# Side-chain choices in a minibinder against RlpA

The target is the bacterial endolytic peptidoglycan transglycosylase RlpA: MTLWPQRWLIFAFICLLAGCATTQPSAGGNPVGFTESGQASFYADLHQNRKTASGELYLHGLKTAAHRTLPFGSSVRVTNIQNGKSVVVKINDRGPFVRGRIIDLSKSAFSSIGNTSSGLLNVRIEVIR

The starting design is a helical minibinder of 77 residues: DEDAMEYAEEVFEEIKEIRARGELQETLYYLYAMIRHLTFELAITLEKNPGNYDYIEKLKDLIRRAIDLYIETKRSQ

Co-folded model of the target and the binder:
Amino acid sequence: MTLWPQRWLIFAFICLLAGCATTQPSAGGNPVGFTESGQASFYADLHQNRKTASGELYLHGLKTAAHRTLPFGSSVRVTNIQNGKSVVVKINDRGPFVRGRIIDLSKSAFSSIGNTSSGLLNVRIEVIR
Amino acid sequence: DEDAMEYAEEVFEEIKEIRARGELQETLYYLYAMIRHLTFELAITLEKNPGNYDYIEKLKDLIRRAIDLYIETKRSQ
């Protein structure tokens, strides 16, 4: 076995994996320390008992959230900028799809840091695990 | 509402780019969440603003396109 043919296989393998970041999913590679500021909203009642993108059920009583890019299972601290209250949520869904909204919280998570009558909160999020 | 639809269209284009890069499973996650969100938005709009015909038609069209892409992506796996 010369090194030349093996080098081409490595290049071909890299090309085959160019769109497949899934080959390194198990490193616990979450973006700990990532922060973002924007608006939070919460899930409407119609979502109760429906599957999230991760396959878990959405339940109002669980501390969960949707984020567009954070890995499922990420633990995220969400801080209401105006009152300083925070809650830790697990990412189990994708979204939101509304400009300026960075996270959709379960109803119980939203209620723990703000009033649902406001509809929206200004938040800072931080990935902690 | 028109800004909301414009943004949703931009996100759909980003999802198509993700698919084109070969990230099929991640594409399915995004499309599932988008279809669910848009369907609930349509239901709320029909209840609270049923005369907003342009918005309703735009929601219906985007939902249809997202479902079509979901099916196509599922078949490509």
């Amino acid at each position: 076995m010369t090194l030349w043919p093996q080098r081409w296989l490595i290049f071909a393998f890299i090309c085959l994996l160019a769109g497949c970041a899934t080959t390194q999913p198990s490193a616990g590679g979450n973006p700990v320390g990532f922060t973002e500021s924007g608006q939070a909203s919460f899930y409407a009642d119609l979502h109760q008992n429906r599957k999230t993108a991760s396959g878990e059920l959405y339940l109002h009583g669980l501390k969960t959230a949707a984020h567009r890019t954070l890995p499922f299972g990420s633990s995220v601290r969400v801080t209401n900028i105006q009152n300083g209250k925070s809650v830790v949520v697990k990412i189990n869904d994708r979204g939101p799809f509304v400009r300026g909204r960075i996270i959709d919280l379960s109803k119980s998570a939203f209620s723990s840091i703000g009033n649902t009558s406001s509809g929206l909160l200004n938040v800072r999020i931080e990935v902690i695990r | 509402d028109e800004d909301a639809m414009e943004y949703a269209e931009e996100v759909f284009e980003e999802i198509k780019e993700i698919r084109a890069r070969g990230e099929l499973q991640e594409t399915l996650y995004y499309l599932y969440a988008m279809i669910r969100h848009l369907t609930f938005e349509l239901a709320i709009t029909l209840e609270k603003n049923p005369g907003n015909y342009d918005y309703i038609e735009k929601l219906k069209d985007l939902i249809r396109r997202a479902i079509d892409l979901y099916i196509e992506t599922k078949r490509s796996q």

The site on RlpA consists mostly of loops. Target Phe97 offers an aromatic surface, with the charged Arg68, Asp93, Arg94 and Arg99 nearby, while target Leu46, His47, Lys51, Thr52, Ala53 and Phe72 complete the site. The binder meets it with helices 1 and 2.

All structures and effects described here are predicted, and none rests on a binding measurement. Each variant is made from, and compared with, the best design so far, called the parent.

## Helix 2 and the turn leading into it

The first change, G22S, lies in the loop between binder helices 1 and 2, where Gly22 makes no lasting contact with the target. Predicted binding with G22S worsens, and the variant cannot be placed reliably on RlpA. Contacts do not explain the loss, although the turn may need backbone angles that glycine adopts more easily than serine.

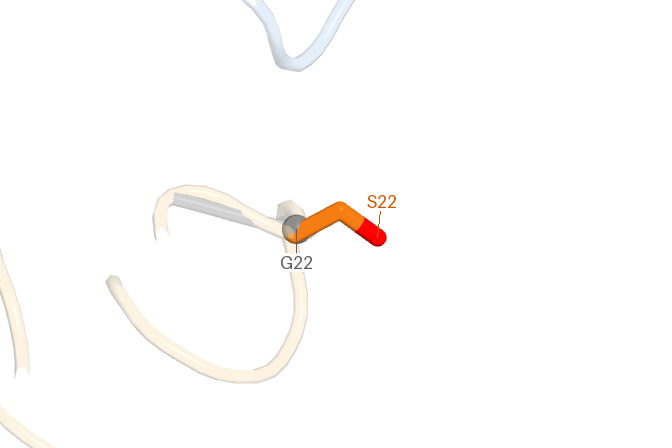
G22S is laid onto the parent's pose with the old side chain gray and the new one orange; target residues, blue in other close-ups, are too distant to draw. These views use one predicted model apiece and draw its polar contacts as dashes; the discussion ignores those that don't recur across predictions.

Binder Ala33, on helix 2, rests against target Arg94 and Phe97, and A33E gives it a longer, acidic side chain. The change appears to impair modelled binding severely. No dependable bound arrangement emerges. Despite the nearby arginine, there is probably too little room for glutamate, whose charge would also be costly to bury.

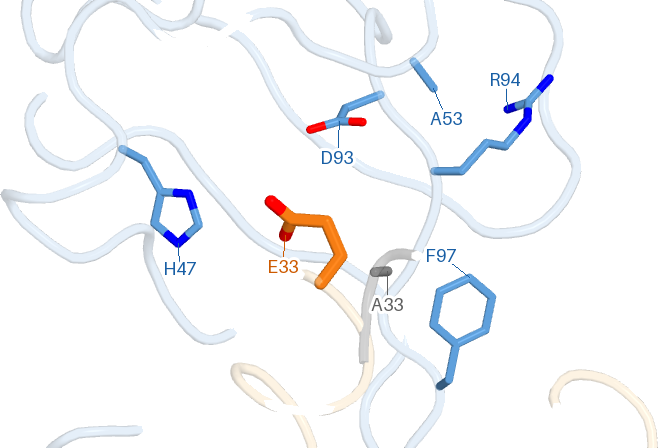
A33E is shown with target His47, Ala53, Asp93, Arg94 and Phe97.

R21V replaces binder Arg21, which sits at the end of helix 1 without a regular partner on the target. Basically, R21V pushes predicted binding downward. The binder's position becomes uncertain, and the cause may be internal, since the branched valine suits a helix less well than arginine does.

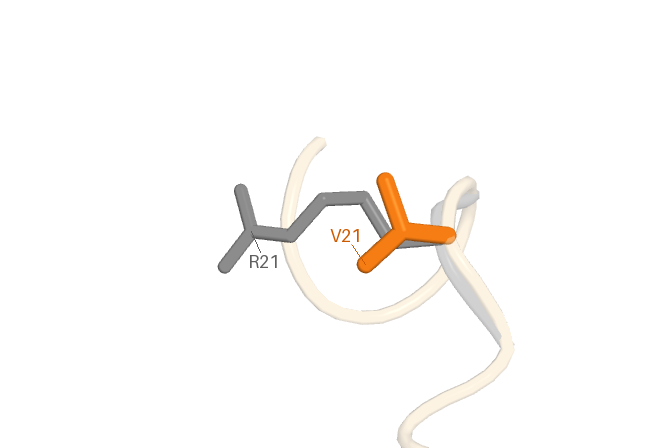
R21V is laid onto the parent's pose, with no target residue near enough to draw.

On helix 2, binder Tyr30 lies against target Arg68 and Arg94 and hydrogen bonds to the Arg68 backbone. Y30L exchanges its ring for a smaller aliphatic group. Computed binding with Y30L improves greatly, and this variant becomes the parent. Leu30 keeps the contact with Arg94, the binder shifts, and binder Glu14 gains a salt bridge to target Arg68. Removing the ring plausibly lets the helices settle into a better fit, which would show how a hydrogen bond can be worth giving up.

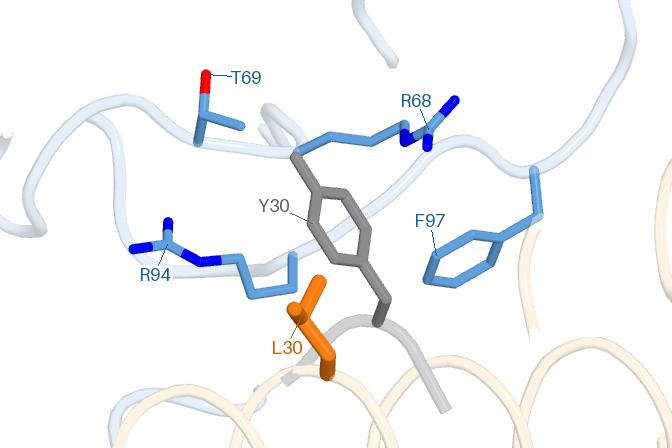
Y30L is shown with target Arg68, Thr69, Arg94 and Phe97.

Farther along helix 2, I44D puts an acid in place of binder Ile44, which has no persistent contact with RlpA. The change appears to improve predicted binding and is carried forward with Y30L. Asp44 also stays clear of the target, but binder Arg36 gains a hydrogen bond to the backbone of target Arg94. The benefit is presumably indirect, perhaps because added negative charge suits an arginine-rich site.

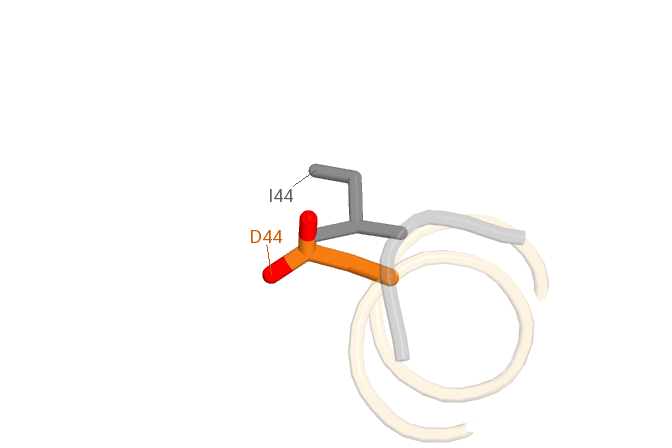
I44D is shown, with no target residue within drawing range.

## Helix 1 beside target Arg68

Binder Tyr7 hydrogen bonds to target Arg68 and nestles against Phe97, Val98 and Arg99, while binder Glu14 forms a salt bridge with the same Arg68. Y7F/E14Q removes the hydroxyl of one and the charge of the other. Basically, the pair pushes modelled binding sharply downward. No trustworthy placement remains. A weaker hold on Arg68 is the likely cause, but this variant cannot divide the blame between the changes.

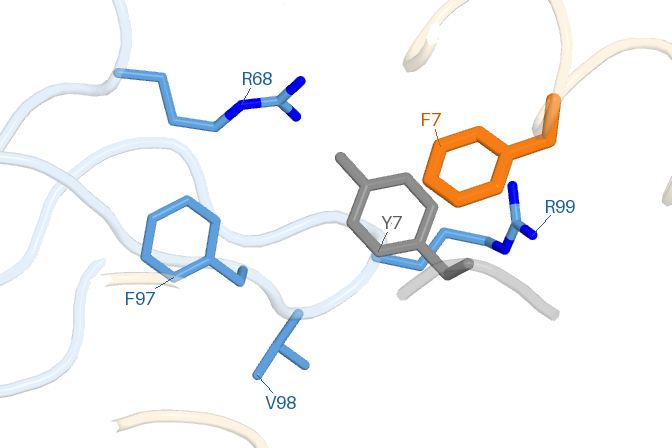
Y7F, from Y7F/E14Q, is laid onto the parent's pose beside target Arg68, Phe97, Val98 and Arg99.

Y7L alters binder Tyr7 alone, putting leucine where the tyrosine meets target Arg68 and the loop from Phe97 to Arg99. Predicted binding with Y7L worsens greatly, leaving the complex poorly defined. Leucine is hydrophobic, but it cannot form the hydrogen bond and probably covers the loop less well than a flat ring.

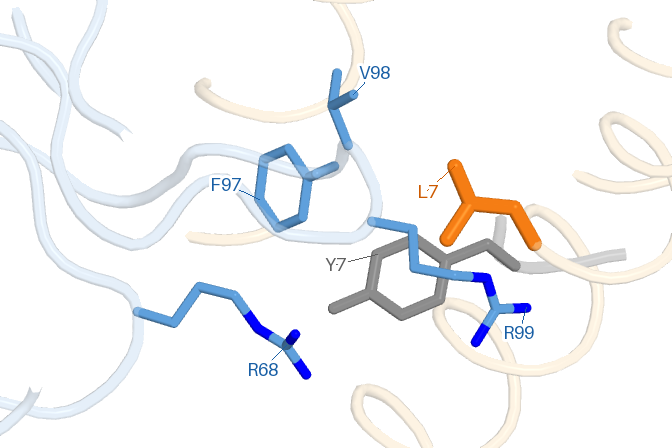
Y7L is laid onto the parent's pose beside target Arg68, Phe97, Val98 and Arg99.

E14Q by itself turns binder Glu14, the salt-bridge partner of target Arg68, into a neutral amide of similar size. It appears to impair computed binding severely. The binder shifts, Gln14 lies against target Thr69, and binder Arg36 loses its hydrogen bond to the backbone of target Arg94. Because the shape hardly differs, charge is probably what matters. This change could also account for the loss with Y7F/E14Q, so the effect of Y7F alone remains unknown.

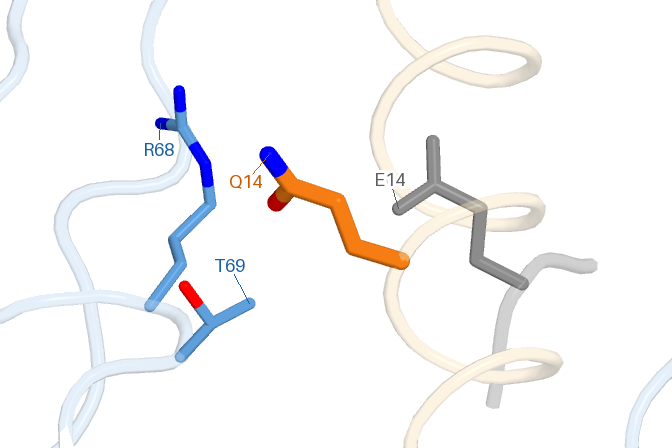
E14Q is shown with target Arg68 and Thr69, with the parent laid onto the variant's pose.

Y7W offers a larger aromatic group where binder Tyr7 touches target Arg68, Phe97, Val98 and Arg99. Basically, it pushes expected binding far downward, and the variant finds no convincing seat. The indole may be too broad, and its polar group sits differently from tyrosine's. Together with Y7L, this suggests that the position needs a particular shape and polarity, beyond hydrophobic bulk.

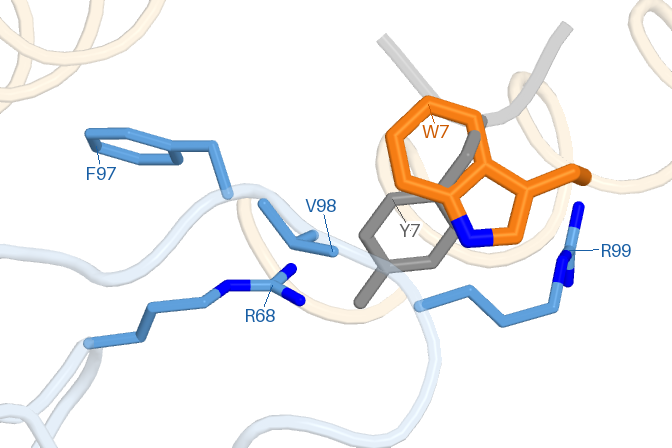
Y7W is laid onto the parent's pose beside target Arg68, Phe97, Val98 and Arg99.

## Facing the target loop from Asp93 to Arg99

Binder Arg36, on helix 2, touches target His47, forms a salt bridge with Asp93 and hydrogen bonds to the Arg94 backbone. R36H substitutes a compact ring. Modelled binding with R36H worsens drastically, and no reliable complex results. Histidine is shorter and mostly uncharged at neutral pH, so it probably cannot sustain these polar interactions.

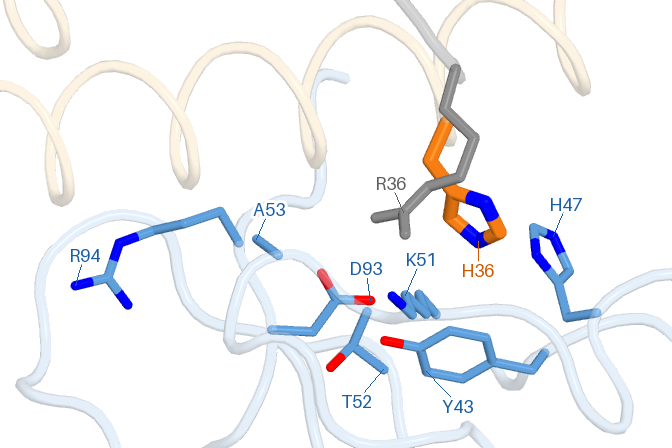
R36H is laid onto the parent's pose among target residues including His47, Lys51, Asp93 and Arg94.

R36K keeps the positive charge that binder Arg36 presents to target Asp93, but carries it on an amine. The change appears to impair predicted binding severely. The binder moves, and Lys36 has no stable partner on the target. Charge alone thus seems insufficient: arginine's broad guanidinium group can engage a carboxylate and a backbone carbonyl together, in a geometry that neither lysine nor histidine is likely to match.

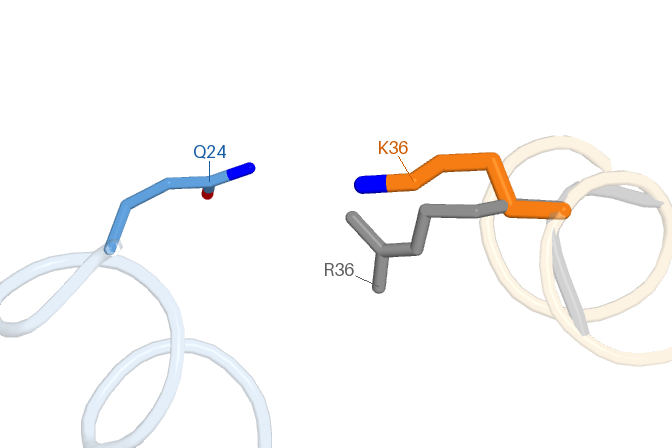
R36K is shown with target Gln24, with the parent laid onto the variant's pose.

The neighboring binder residue, His37, leans on target Phe97, and H37Y lengthens its aromatic side chain. Basically, H37Y pushes computed binding steeply downward. The bound position can no longer be assigned with confidence. Tyrosine might pair well with phenylalanine elsewhere, but here it may overfill the available space.

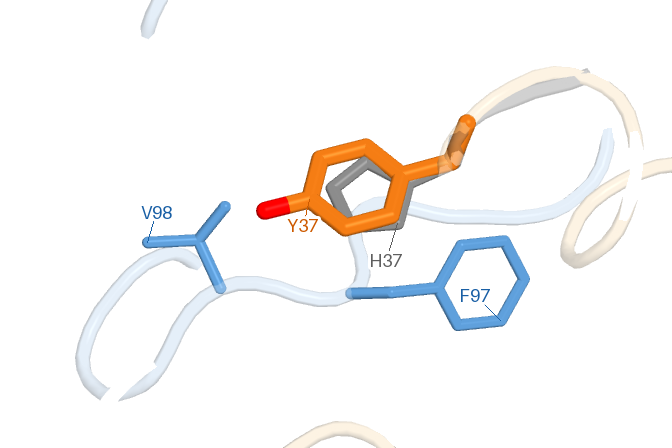
H37Y is laid onto the parent's pose beside target Phe97 and Val98.

D3L/A33L places a leucine on each contacting helix. In the parent, binder Asp3 lies against target Arg99 in a salt bridge, and binder Ala33 abuts target Arg94 and Phe97. Predicted binding with this pair worsens greatly, with no well-defined docking. Crowding at position 33 would agree with A33E, although losing the acid at position 3 may contribute.

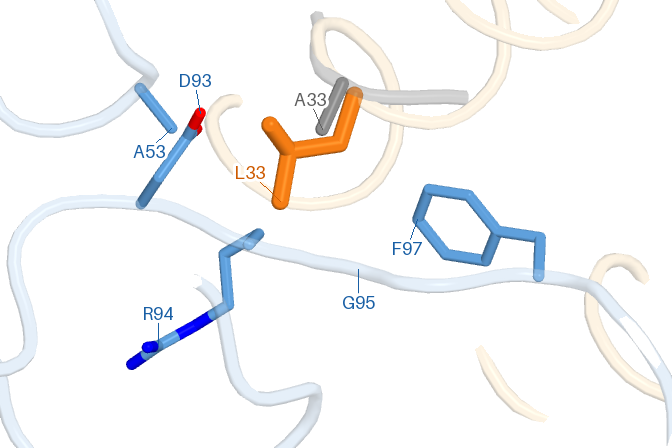
A33L, from D3L/A33L, is laid onto the parent's pose with target Ala53, Asp93, Arg94, Gly95 and Phe97.

E6R/A33Y reverses the charge of binder Glu6, which only grazes target Arg99 from helix 1, and puts a ring where binder Ala33 meets target Arg94 and Phe97. The combination appears to impair modelled binding severely, and its placement is again uncertain. Repulsion from Arg99 is possible. However, every variant with a larger residue at position 33 fares badly, whether that residue is acidic, aliphatic or aromatic, which points to limited room.

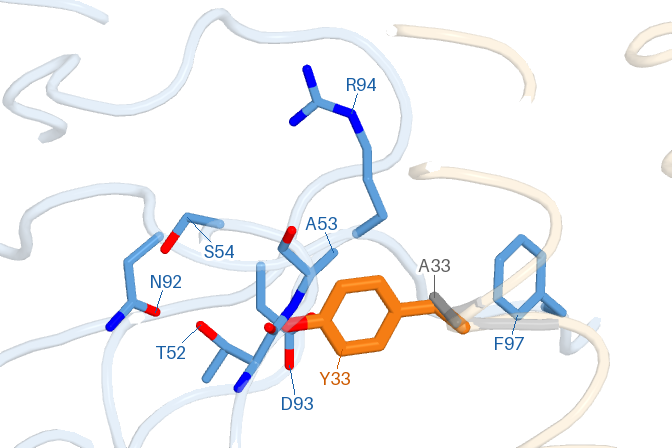
A33Y, from E6R/A33Y, is laid onto the parent's pose among target residues including Ala53, Asp93, Arg94 and Phe97.

L30E/H37W alters binder Leu30, which contacts target Arg94, and binder His37, which contacts target Phe97. Basically, the pair pushes predicted binding far downward, leaving no credible binding mode. Glutamate may be poorly hydrated where leucine sits, and tryptophan may crowd Phe97, as suggested for H37Y. Neither effect is isolated here.

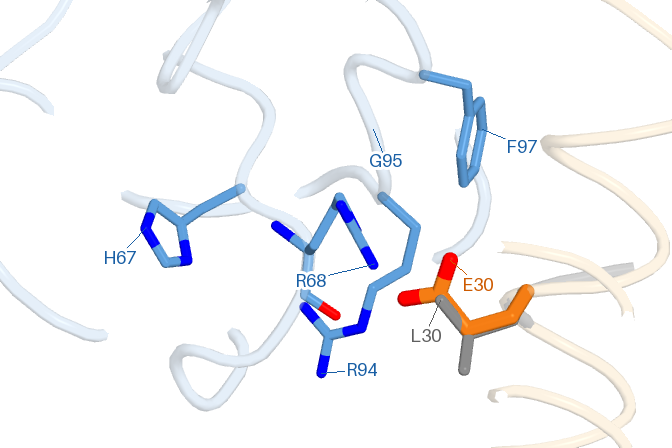
L30E, from L30E/H37W, is laid onto the parent's pose with target His67, Arg68, Arg94, Gly95 and Phe97.

## The rim of the interface and the helix behind it

A8L/I67S enlarges binder Ala8 on helix 1 and makes binder Ile67 on helix 3 small and polar. Neither original residue consistently touches RlpA. Computed binding with A8L/I67S improves, and both changes pass into the parent. Leu8 just brushes target Phe97, while Ser67 makes no sustained contact. Extra cover for Phe97 or adjusted packing between the helices could be responsible, but neither change can be credited alone.

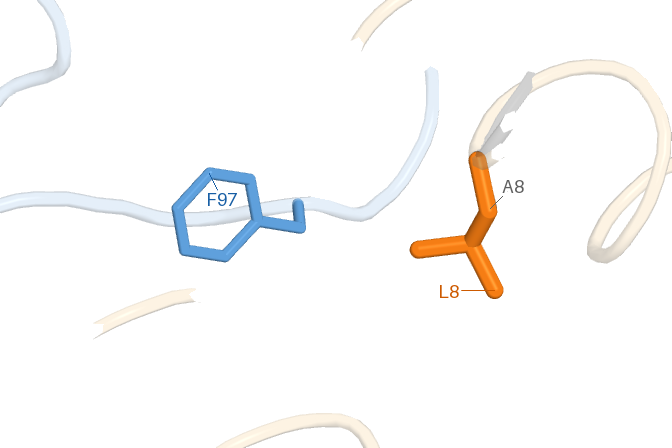
A8L, from A8L/I67S, is shown with target Phe97.

Binder Phe40, on helix 2, rests on target Leu46 and His47, and F40R replaces its ring with a long, charged side chain. F40R appears to have essentially no effect on predicted binding, so the parent stays. Arg40 still contacts Leu46 and now hydrogen bonds to His47. The polar interaction may roughly repay the lost aromatic packing.

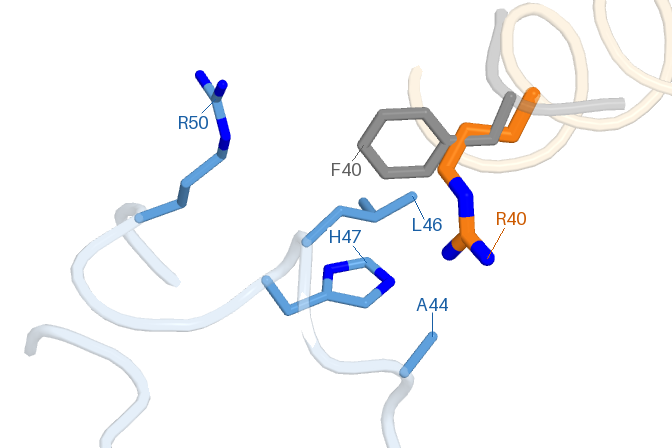
F40R is shown with target Ala44, Leu46, His47 and Arg50.

E10K reverses the charge of binder Glu10, which forms a salt bridge from helix 1 to target Arg99. Basically, E10K leaves modelled binding where it is, and the change is not kept. Lys10 holds no regular contact with the target. The lost bridge may be worth little because it is exposed to water, or because binder Asp3 can also pair with Arg99. The contrast with E14Q suggests that salt bridges on one helix can differ widely in value.

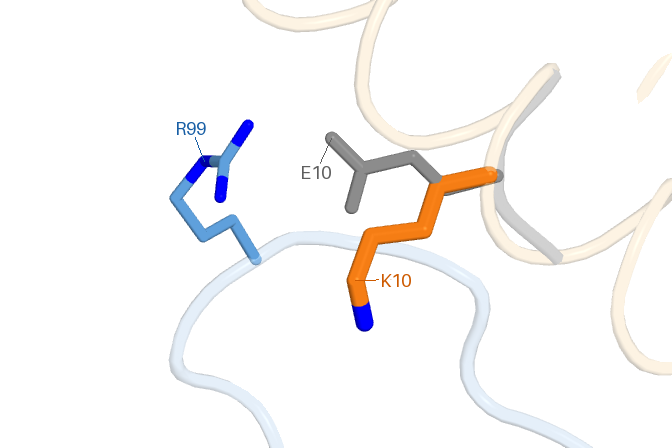
E10K is shown with target Arg99.

## The interface as a whole

The best design carries A8L/Y30L/I44D/I67S, has a confidently modelled interface and is predicted to bind far better than the starting design: DEDAMEYLEEVFEEIKEIRARGELQETLYLLYAMIRHLTFELADTLEKNPGNYDYIEKLKDLIRRASDLYIETKRSQ

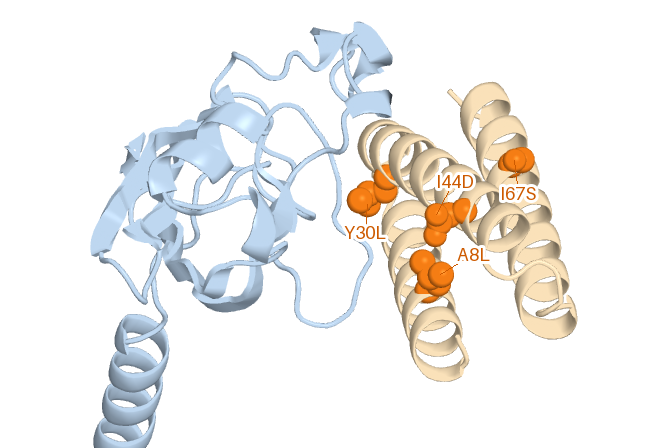
The final complex is shown with the target pale blue, the binder pale orange and the side chains that differ from the start as orange spheres.

The predictions favor a binder that surrounds target Phe97 and places well-matched polar groups beside it. On the binder, this means tyrosine at position 7 and an acid at 14 for target Arg68, with arginine at 36 for target Asp93 and the Arg94 backbone. Position 33 does best as a small alanine, 30 as a medium-sized leucine and 37 as histidine. Binder Val11 and Met34 add to the cover of Phe97, and binder Glu26, Tyr29 and Tyr32 extend the interface, although no variant tests them.

Away from the center, the predictions favor binder Asp44 and the combination of Leu8 with Ser67, and they tolerate arginine at 40 or lysine at 10. They argue against added bulk at 33 or 37, neutralizing Glu14, altering the turn at Arg21 and Gly22, and assuming that a chemically similar residue can stand in for Tyr7 or Arg36.